# Mutating a minibinder against an Asp23/Gls24 family protein

The target is an Asp23/Gls24 family envelope stress response protein from Bacillota.

Target sequence: MKSSSMNTHMGNISIDNEVIAQYAGSVAMECFGIVGMAGINVRDGVFGLLKKESMTRGINVSLTPEGKLVIDFHVIVSYGVNIPTVADNLIDSVRYKVEEFTGLEIEKMNVFVEGVKVID

Starting binder sequence: PSREEIYEHNKEVLQSLKEGDVLKIRYDGVIYDLKKKGKYIAFERDDTAILLPIPQIDDSARNALKPIEILERGKNN

Folding the sequences together gives this model.
């Protein structure tokens, strides 16, 4: 079972890591330059753009022993964008909103830029 | 510098990185440690890493509008 827990003035609340991944994904999808999340096609092993309803397959959420979050994103970015800048903006937005949403500190974020989508 | 000059410079920096190298760089005002980690080039700072697959270097360099400034060259600890 993969759950994150927090104490609030209303008692102990357990938030499913899948729920955290869904929220983090929704935040990432609103970021400029992010086309979507990436996943491996098991047939050929090539990363591809996930359907919106499957985007959490490109997001991994885990806890450290200290109870802090580690979040990995696998993304497809738009061609013509400044990739490190886009990824850093995603990181900043996710940190702000996910820490507010969960009350947990994020220990680490990794953004794997798995592909670039060309717009013709 | 022209866009082509920036592209060639950035591509060379990223492609020349070897396992064990640590380049402290500045890119668009942000300081990273640049490392080669298996099939990725990692832009690391503090509690984050941005991982660029080596096959994507050419596209990344073409889309980068600022030159990568090398501040220090070193090796992994």
């Amino acid at each position: 079972m993969k759950s994150s827990s927090m104490n609030t003035h209303m008692g102990n609340i357990s938030i499913d890591n899948e729920v955290i991944a869904q929220y983090a994904g929704s935040v990432a999808m609103e970021c400029f330059g992010i086309v979507g999340m990436a996943g491996i096609n098991v047939r050929d092993g090539v990363f591809g753009l996930l359907k919106k309803e499957s985007m959490t397959r490109g997001i991994n959420v885990s806890l450290t022993p200290e109870g802090k979050l580690v979040i990995d994103f696998h993304v497809i970015v738009s061609y013509g964008v400044n990739i490190p800048t886009v990824a850093d903006n995603l990181i900043d937005s996710v940190r702000y909103k996910v820490e507010e949403f969960t009350g947990l500190e994020i220990e680490k974020m990794n953004v794997f830029v798995e592909g670039v989508k060309v717009i013709d | 510098p022209s866009r082509e000059e920036i592209y060639e410079h950035n591509k060379e920096v990223l492609q020349s990185l070897k396992e064990g190298d640590v380049l402290k760089i500045r890119y668009d005002g942000v300081i990273y440690d640049l490392k080669k980690k298996g099939k990725y080039i990692a832009f690391e700072r503090d509690d984050t890493a941005i991982l660029l697959p080596i096959p994507q270097i050419d596209d990344s360099a073409r889309n980068a509008l600022k030159p990568i400034e090398i501040l220090e060259r070193g090796k992994n600890n």

Every structure and effect described here comes from computer prediction rather than measurement.

1. Would Val22Ile make the starting design a stronger or a weaker candidate for binding? Neither; the two are predicted to be equivalent. Position 22, on the binder's first strand, makes no lasting contact with the target as either residue. Binder Asp28 gains a hydrogen bond to target Asn82, to no evident benefit, and the starting design remains the current lead.

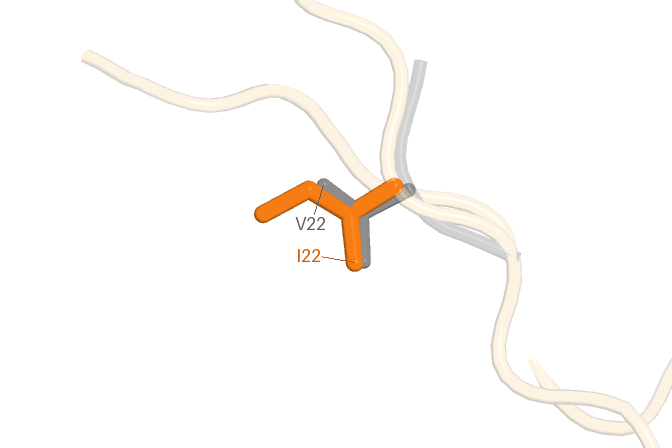
Val22Ile, with the old side chain in gray and the new in orange; target residues, blue in the close-ups, are too distant to appear here. In every panel, a dashed line is a polar contact in that particular model; the description keeps to bonds found in a majority of the models.

2. Would the Ala49Ile variant bind less well than the current lead? Yes, far less well in the prediction. Ala49, on the fourth strand, forms backbone hydrogen bonds with target Met109 and Val111, pairing the proteins strand to strand. With isoleucine, no reliable complex emerges, perhaps because the branched side chain lacks room.

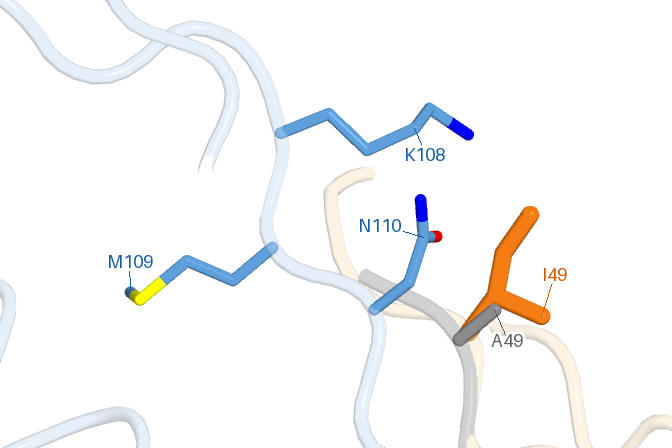
Ala49Ile beside target Lys108, Met109 and Asn110.

3. Is the version with Val30Tyr, Gln56Ser and Leu65Phe a better binder? No, it is predicted to be poorer. On the second strand, Val30 grazes target Asp88, and tyrosine also brushes Thr85. In the loops, position 56 goes from skimming target residues 113 to 116 to skimming only Glu114, while position 65 trades a faint contact with target Asn82 for one with Gly80. Such marginal contacts do not explain the decline.

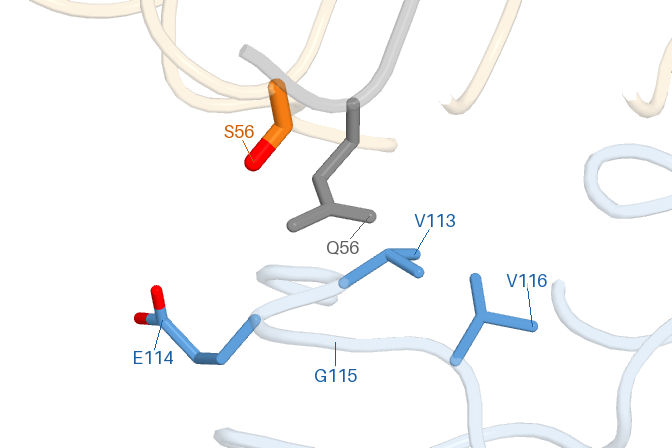
Gln56Ser near target Val113, Glu114, Gly115 and Val116.

4. Does the Phe43Pro variant bind better or worse than the current lead? Worse; predicted binding drops sharply. Phe43, on the third strand, rests against target Pro84, whereas the proline variant cannot be placed with confidence. Proline removes both the aromatic ring and a backbone hydrogen bond donor, so it may disrupt the strand itself.

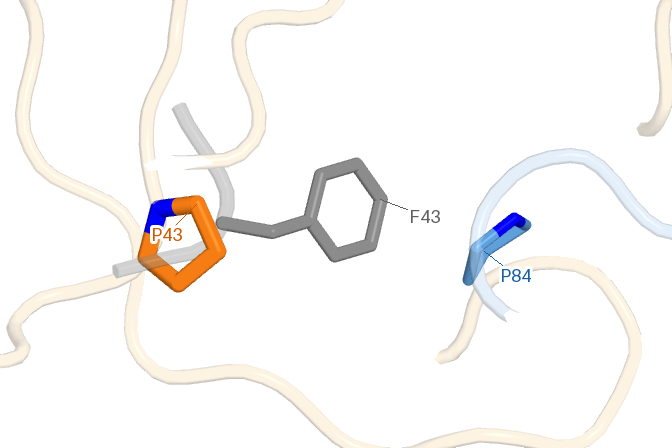
Phe43Pro next to target Pro84.

5. Does Tyr32Arg improve binding? No, predicted binding stays about the same. On the second strand, Tyr32's hydrogen bond to target Asp88 becomes a salt bridge, and binder Tyr40 gains contact with target Glu114. Either side chain seems an adequate partner for the aspartate, and the current lead keeps its tyrosine.

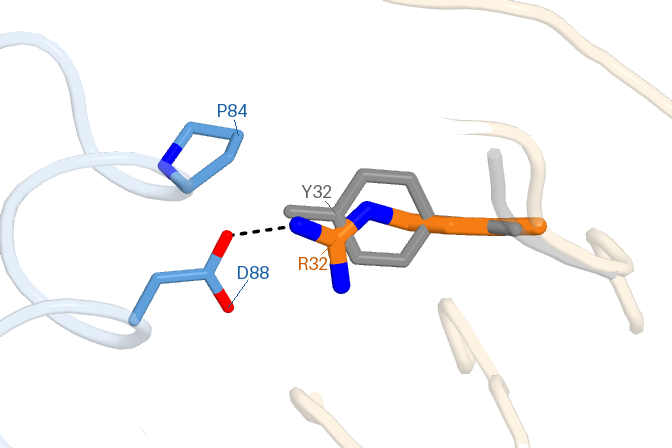
Tyr32Arg with target Pro84 and Asp88.

6. Would Tyr32Phe give a stronger or a weaker candidate? Far weaker, the prediction suggests. Phenylalanine lacks only the hydroxyl that lets tyrosine bond to target Asp88, yet the variant finds no dependable binding position. Since arginine is tolerated, a polar partner for that carboxylate appears to matter more than the ring.

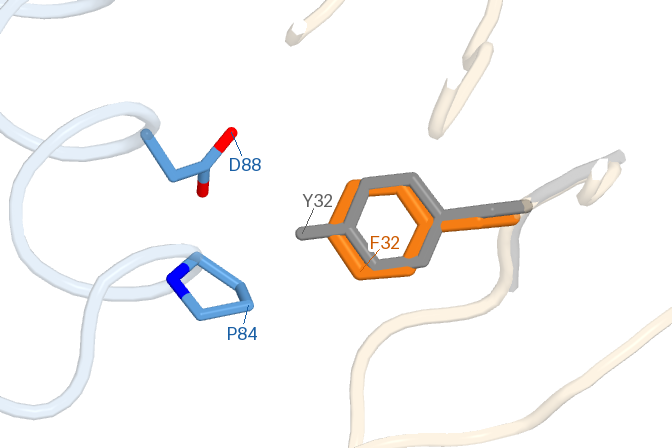
Tyr32Phe with target Pro84 and Asp88.

7. Would a variant with Phe43Thr, Asp47Asn and Asn63Val bind less well? Yes, it is expected to bind much less well. In the current lead, Phe43 meets target Pro84, and Asn63 on the second helix meets target Gly80. Loop residue Asp47 forms a salt bridge with target Arg95 and a backbone hydrogen bond with Met109. The variant loses a ring, a charge and a polar group at once and yields no trustworthy complex, so the blame cannot be divided.

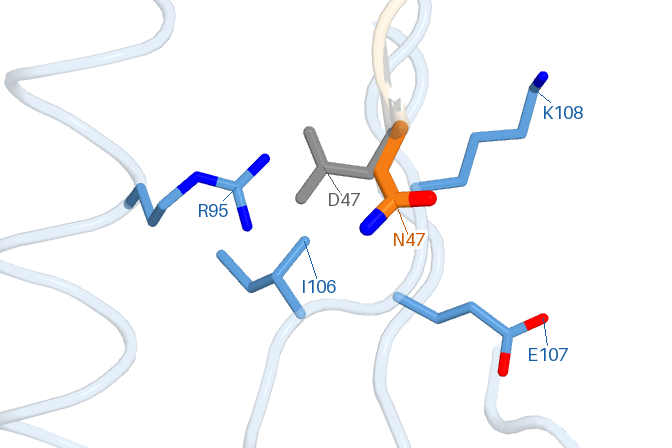
Asp47Asn among target Arg95, Ile106, Glu107 and Lys108.

8. Is the version with Tyr40Ser, Asp47Glu and Ile50Met the better binder? No, it is modelled as a far poorer one. Serine gives up third-strand Tyr40's packing against target Phe112. Glu47 keeps its charge but loses the bonds to target Arg95 and Met109. On the fourth strand, Met50 adds target Ile83 and Val113 to isoleucine's contacts with Pro84 and Ala87. However, the binder shifts, parting its Pro53 from target Val113 and breaking its Tyr27 hydrogen bond to target Asn82.

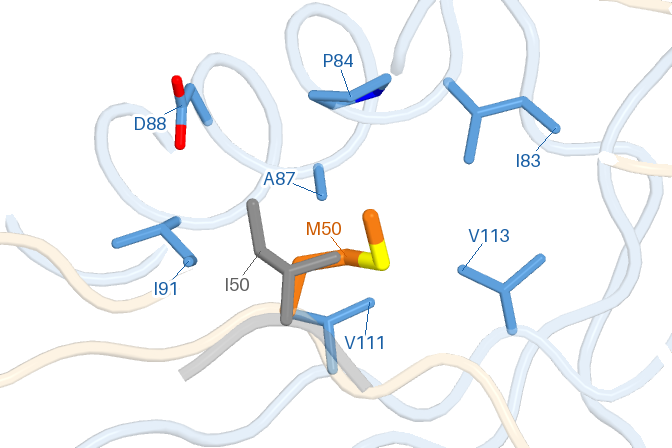
Ile50Met amid target Ile83, Pro84, Ala87 and Val113.

9. Does the variant with Tyr27Arg, Asp47Tyr and Leu51Gln bind the target better or worse than the current lead? Worse; computed binding drops. On the first strand, Arg27 preserves tyrosine's hydrogen bond to target Asn82 and contact with Pro84, but not its packing against Asn82. Tyr47 keeps the backbone bond and loses the salt bridge to target Arg95. Fourth-strand Gln51 stays paired with target Val111 and Val113, and hydrogen bonds to Asn110 where leucine packed. The lost salt bridge is one plausible cause, though it is not tested alone.

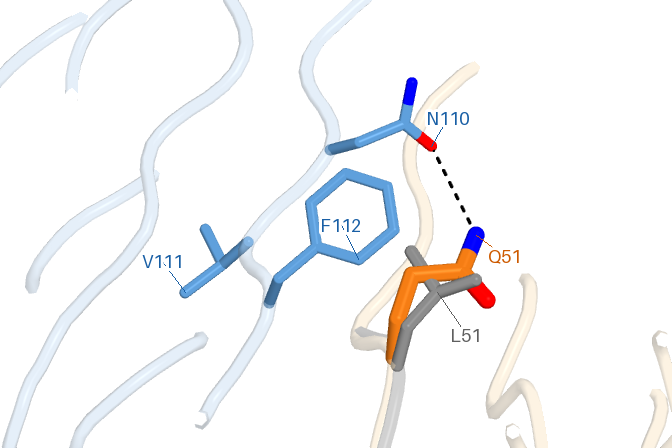
Leu51Gln alongside target Asn110, Val111 and Phe112.

10. Does Tyr32Val help the binder hold the target? No, it is predicted to bind worse. The short, nonpolar valine loses the hydrogen bond to target Asp88, again suggesting that a polar contact is useful here. Binder Tyr27 also loses its bond to target Asn82, although binder Leu52 picks up target Val113.

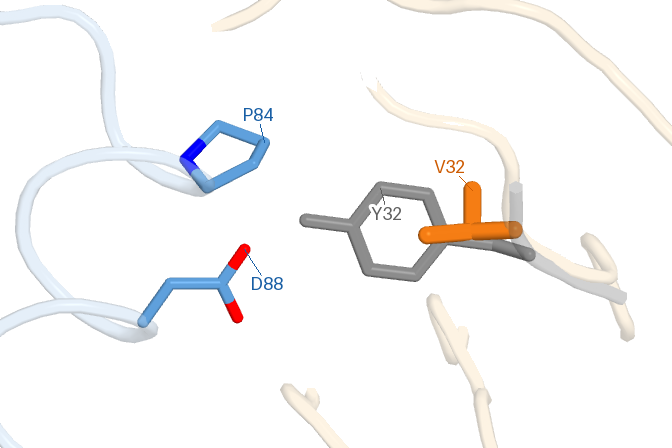
Tyr32Val with target Pro84 and Asp88.

11. Would Thr48Arg give a stronger or a weaker candidate? Stronger, by the prediction, and it becomes the current lead. Thr48, on the fourth strand, lies against target Ile91. Arginine keeps that contact and adds salt bridges to Asp88 and Asp92 on the same target helix. These gains seem to outweigh having the target's positive Arg95 nearby.

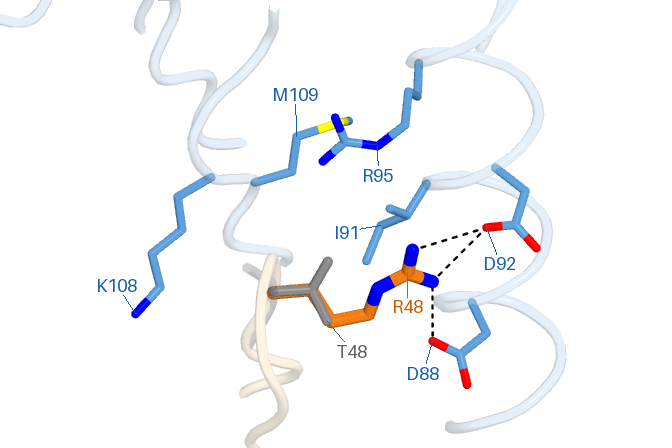
Thr48Arg facing target Asp88, Ile91, Asp92 and Arg95.

12. Would the Arg48Lys variant bind less well than the current lead? Yes, predicted binding is far weaker, so arginine stays. Lysine retains both salt bridges and the packing against target Ile91, so its own contacts do not explain the fall. Elsewhere, binder Arg45 loses its salt bridge to target Asp88, and binder Asp47 its packing against target Arg95. Positive charge alone is apparently not enough.

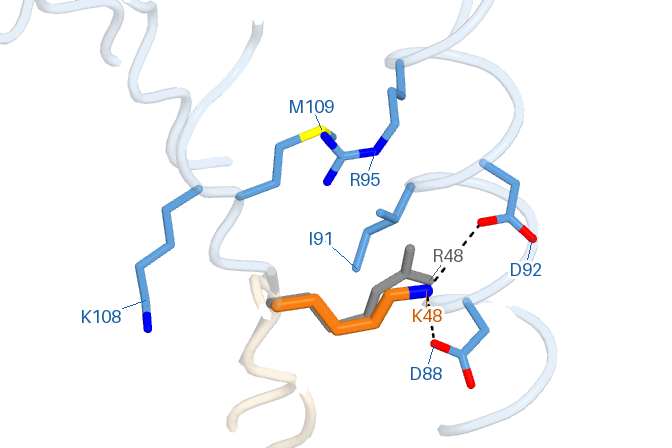
Arg48Lys facing target Asp88, Ile91, Asp92 and Arg95.

13. Is the Ile50Lys version a better binder? No, it is computed to be much poorer. Ile50 sits against target Pro84 and Ala87, while the lysine variant has no convincing bound arrangement. The likely cost is burying a charge against a nonpolar patch.

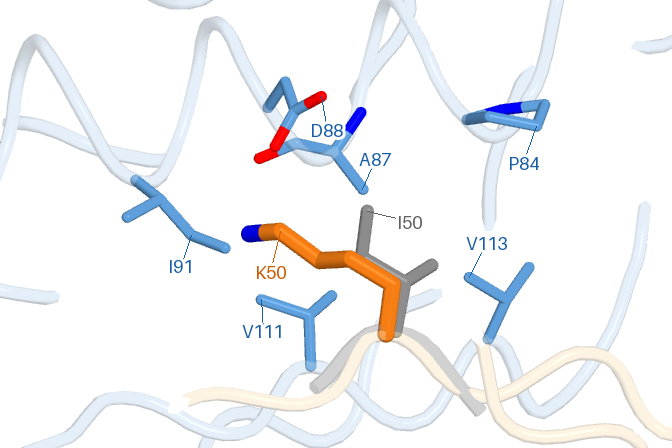
Ile50Lys laid onto the earlier design's pose, near target Pro84, Ala87, Ile91 and Val111.

14. Does a variant with Tyr7Ala, Val30Arg and Pro53Ser bind better or worse? Better; predicted binding improves, and all three mutations join the current lead. Where Val30 only grazed target Asp88, arginine forms salt bridges with Asp88 and Asp92 and a hydrogen bond with Asn89. On the fourth strand, Ser53 replaces proline's packing against target Val113 with a backbone hydrogen bond, plausibly using the amide hydrogen that proline lacks. Position 7, on the first helix, has no stable target contact either way. No single mutation can be credited.

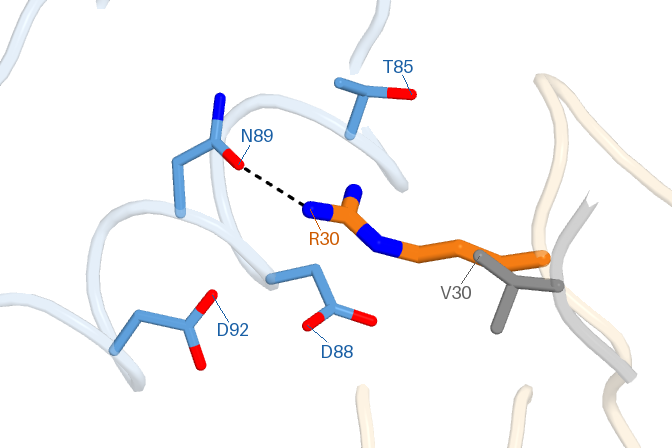
Val30Arg with target Thr85, Asp88, Asn89 and Asp92.

15. Does Arg48Leu strengthen binding? No, modelled binding is far worse. Leucine still touches target Ile91 but cannot form the salt bridges to Asp88 and Asp92. Binder Arg30 also loses its hydrogen bond to target Asn89. Nonpolar packing alone seems insufficient beside this acidic stretch of helix.

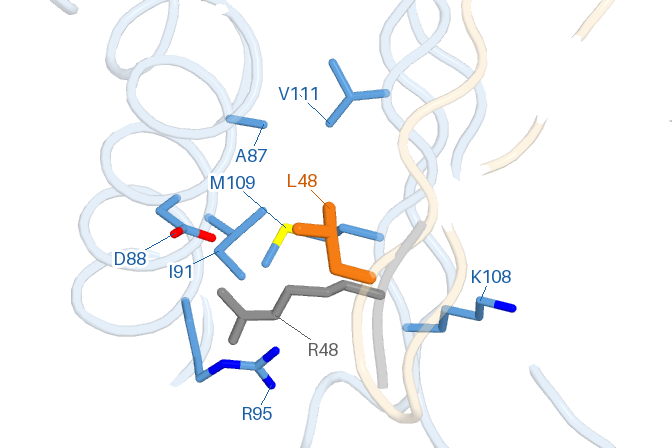
Arg48Leu near target Asp88, Ile91 and Arg95.

16. Would Ala64Leu give a stronger or a weaker candidate? Stronger, according to the prediction, and it takes over as the current lead. Alanine at this loop position makes no sustained contact, whereas leucine reaches target Pro84, probably covering more of its nonpolar ring. Binder Leu52 also gains contact with target Ile83, although binder Asp28 loses hydrogen bonds to target Asn82 and Thr85.

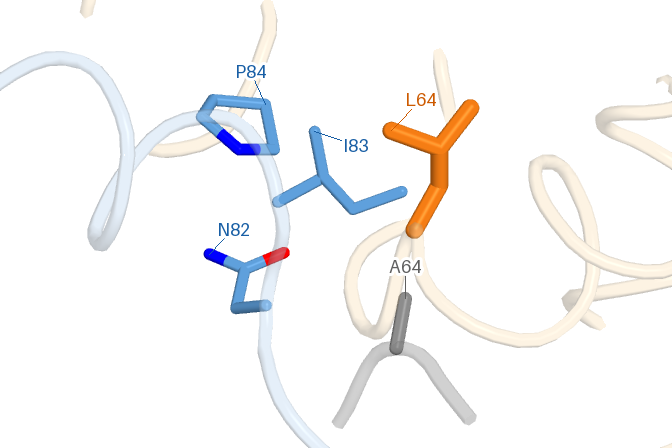
Ala64Leu beside target Asn82, Ile83 and Pro84.

17. Would the Arg48Tyr variant bind less well? No, it is predicted to bind about as well, and the current lead keeps arginine. Tyrosine holds on to target Ile91, swaps the two salt bridges for a hydrogen bond to Asp88, and removes the like charge near target Arg95, changes that may balance out. Binder Arg45 loses its salt bridge here too, so that loss alone is unlikely to explain the lysine result.

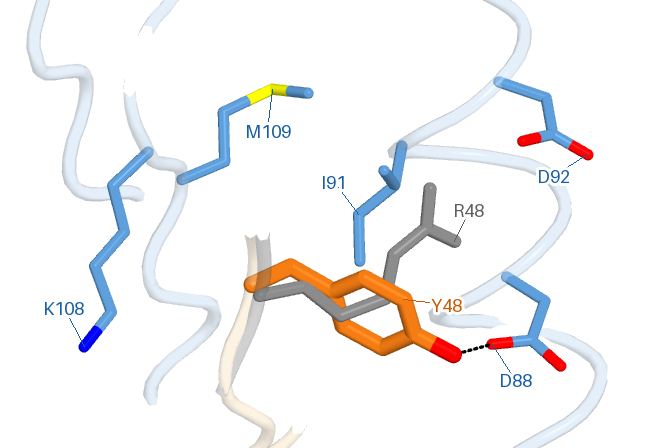
Arg48Tyr near target Asp88, Ile91 and Asp92.

18. Is the version with Tyr27Phe, Asp28Arg and Arg45Pro a better binder? No, it is expected to be far poorer. Phe27 keeps target Pro84 but loses Asn82. Loop residue Arg28 hydrogen bonds to target Asn82 and Thr85, which aspartate only brushed. Pro45 gives up the salt bridge to target Asp88 and may distort the third strand, while binder Leu65 loses its hold on target Val81 and Asn82. The three mutations' effects cannot be separated.

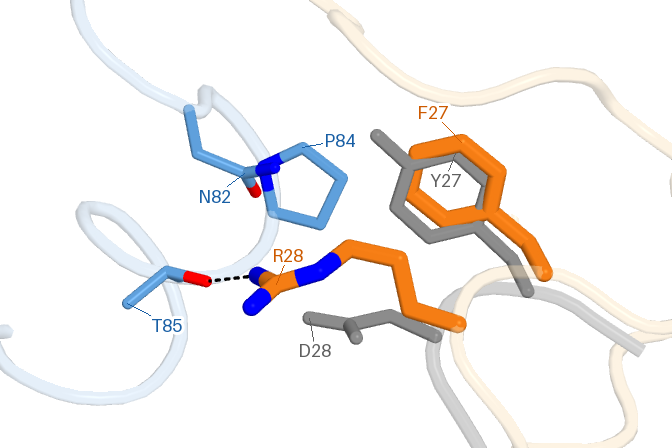
Tyr27Phe and Asp28Arg with target Asn82, Pro84 and Thr85.

The best design overall comes from step 16. It carries Tyr7Ala, Val30Arg, Thr48Arg, Pro53Ser and Ala64Leu, and is predicted to bind far better than the start, with a confidently modelled interface.

Final binder sequence: PSREEIAEHNKEVLQSLKEGDVLKIRYDGRIYDLKKKGKYIAFERDDRAILLSIPQIDDSARNLLKPIEILERGKNN

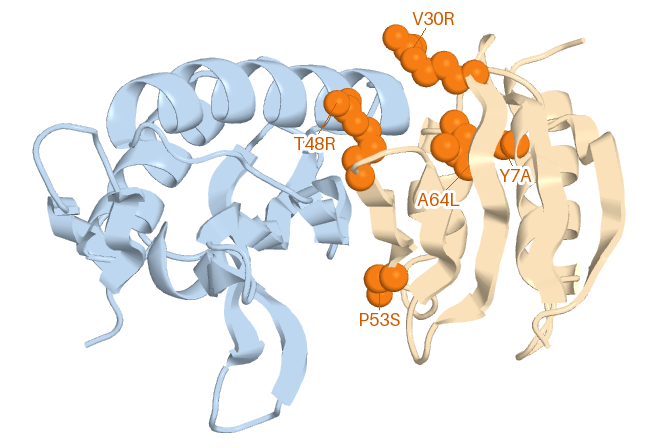
The final complex, with the target in pale blue, the binder in pale orange and side chains that differ from the start as orange spheres.

The predictions favor a binder that pairs its backbone with target Met109, Val111 and Val113, here through Asp47, Ala49, Leu51 and Ser53. Along this stretch they prefer a small residue at 49 and a nonpolar one at 50. Aspartate at 47 complements target Arg95, though it is only ever changed alongside other residues.

The target's Asp88 and Asp92 appear to want long side chains that donate hydrogen bonds, such as the binder's arginines at 30, 45 and 48. Tyrosine serves about as well at 48. Binder position 32 favors tyrosine or arginine in the starting design, though it is not among the final design's main contacts. Around target Pro84, the favored design supplies nonpolar packing from Tyr27, Ile50 and Leu64, with Tyr27 also bonding to target Asn82.

The predictions argue against isoleucine at binder position 49, lysine at 50, lysine or leucine at 48, phenylalanine or valine at 32, and proline in the third strand. Even conservative swaps deserve caution beside target Asp88.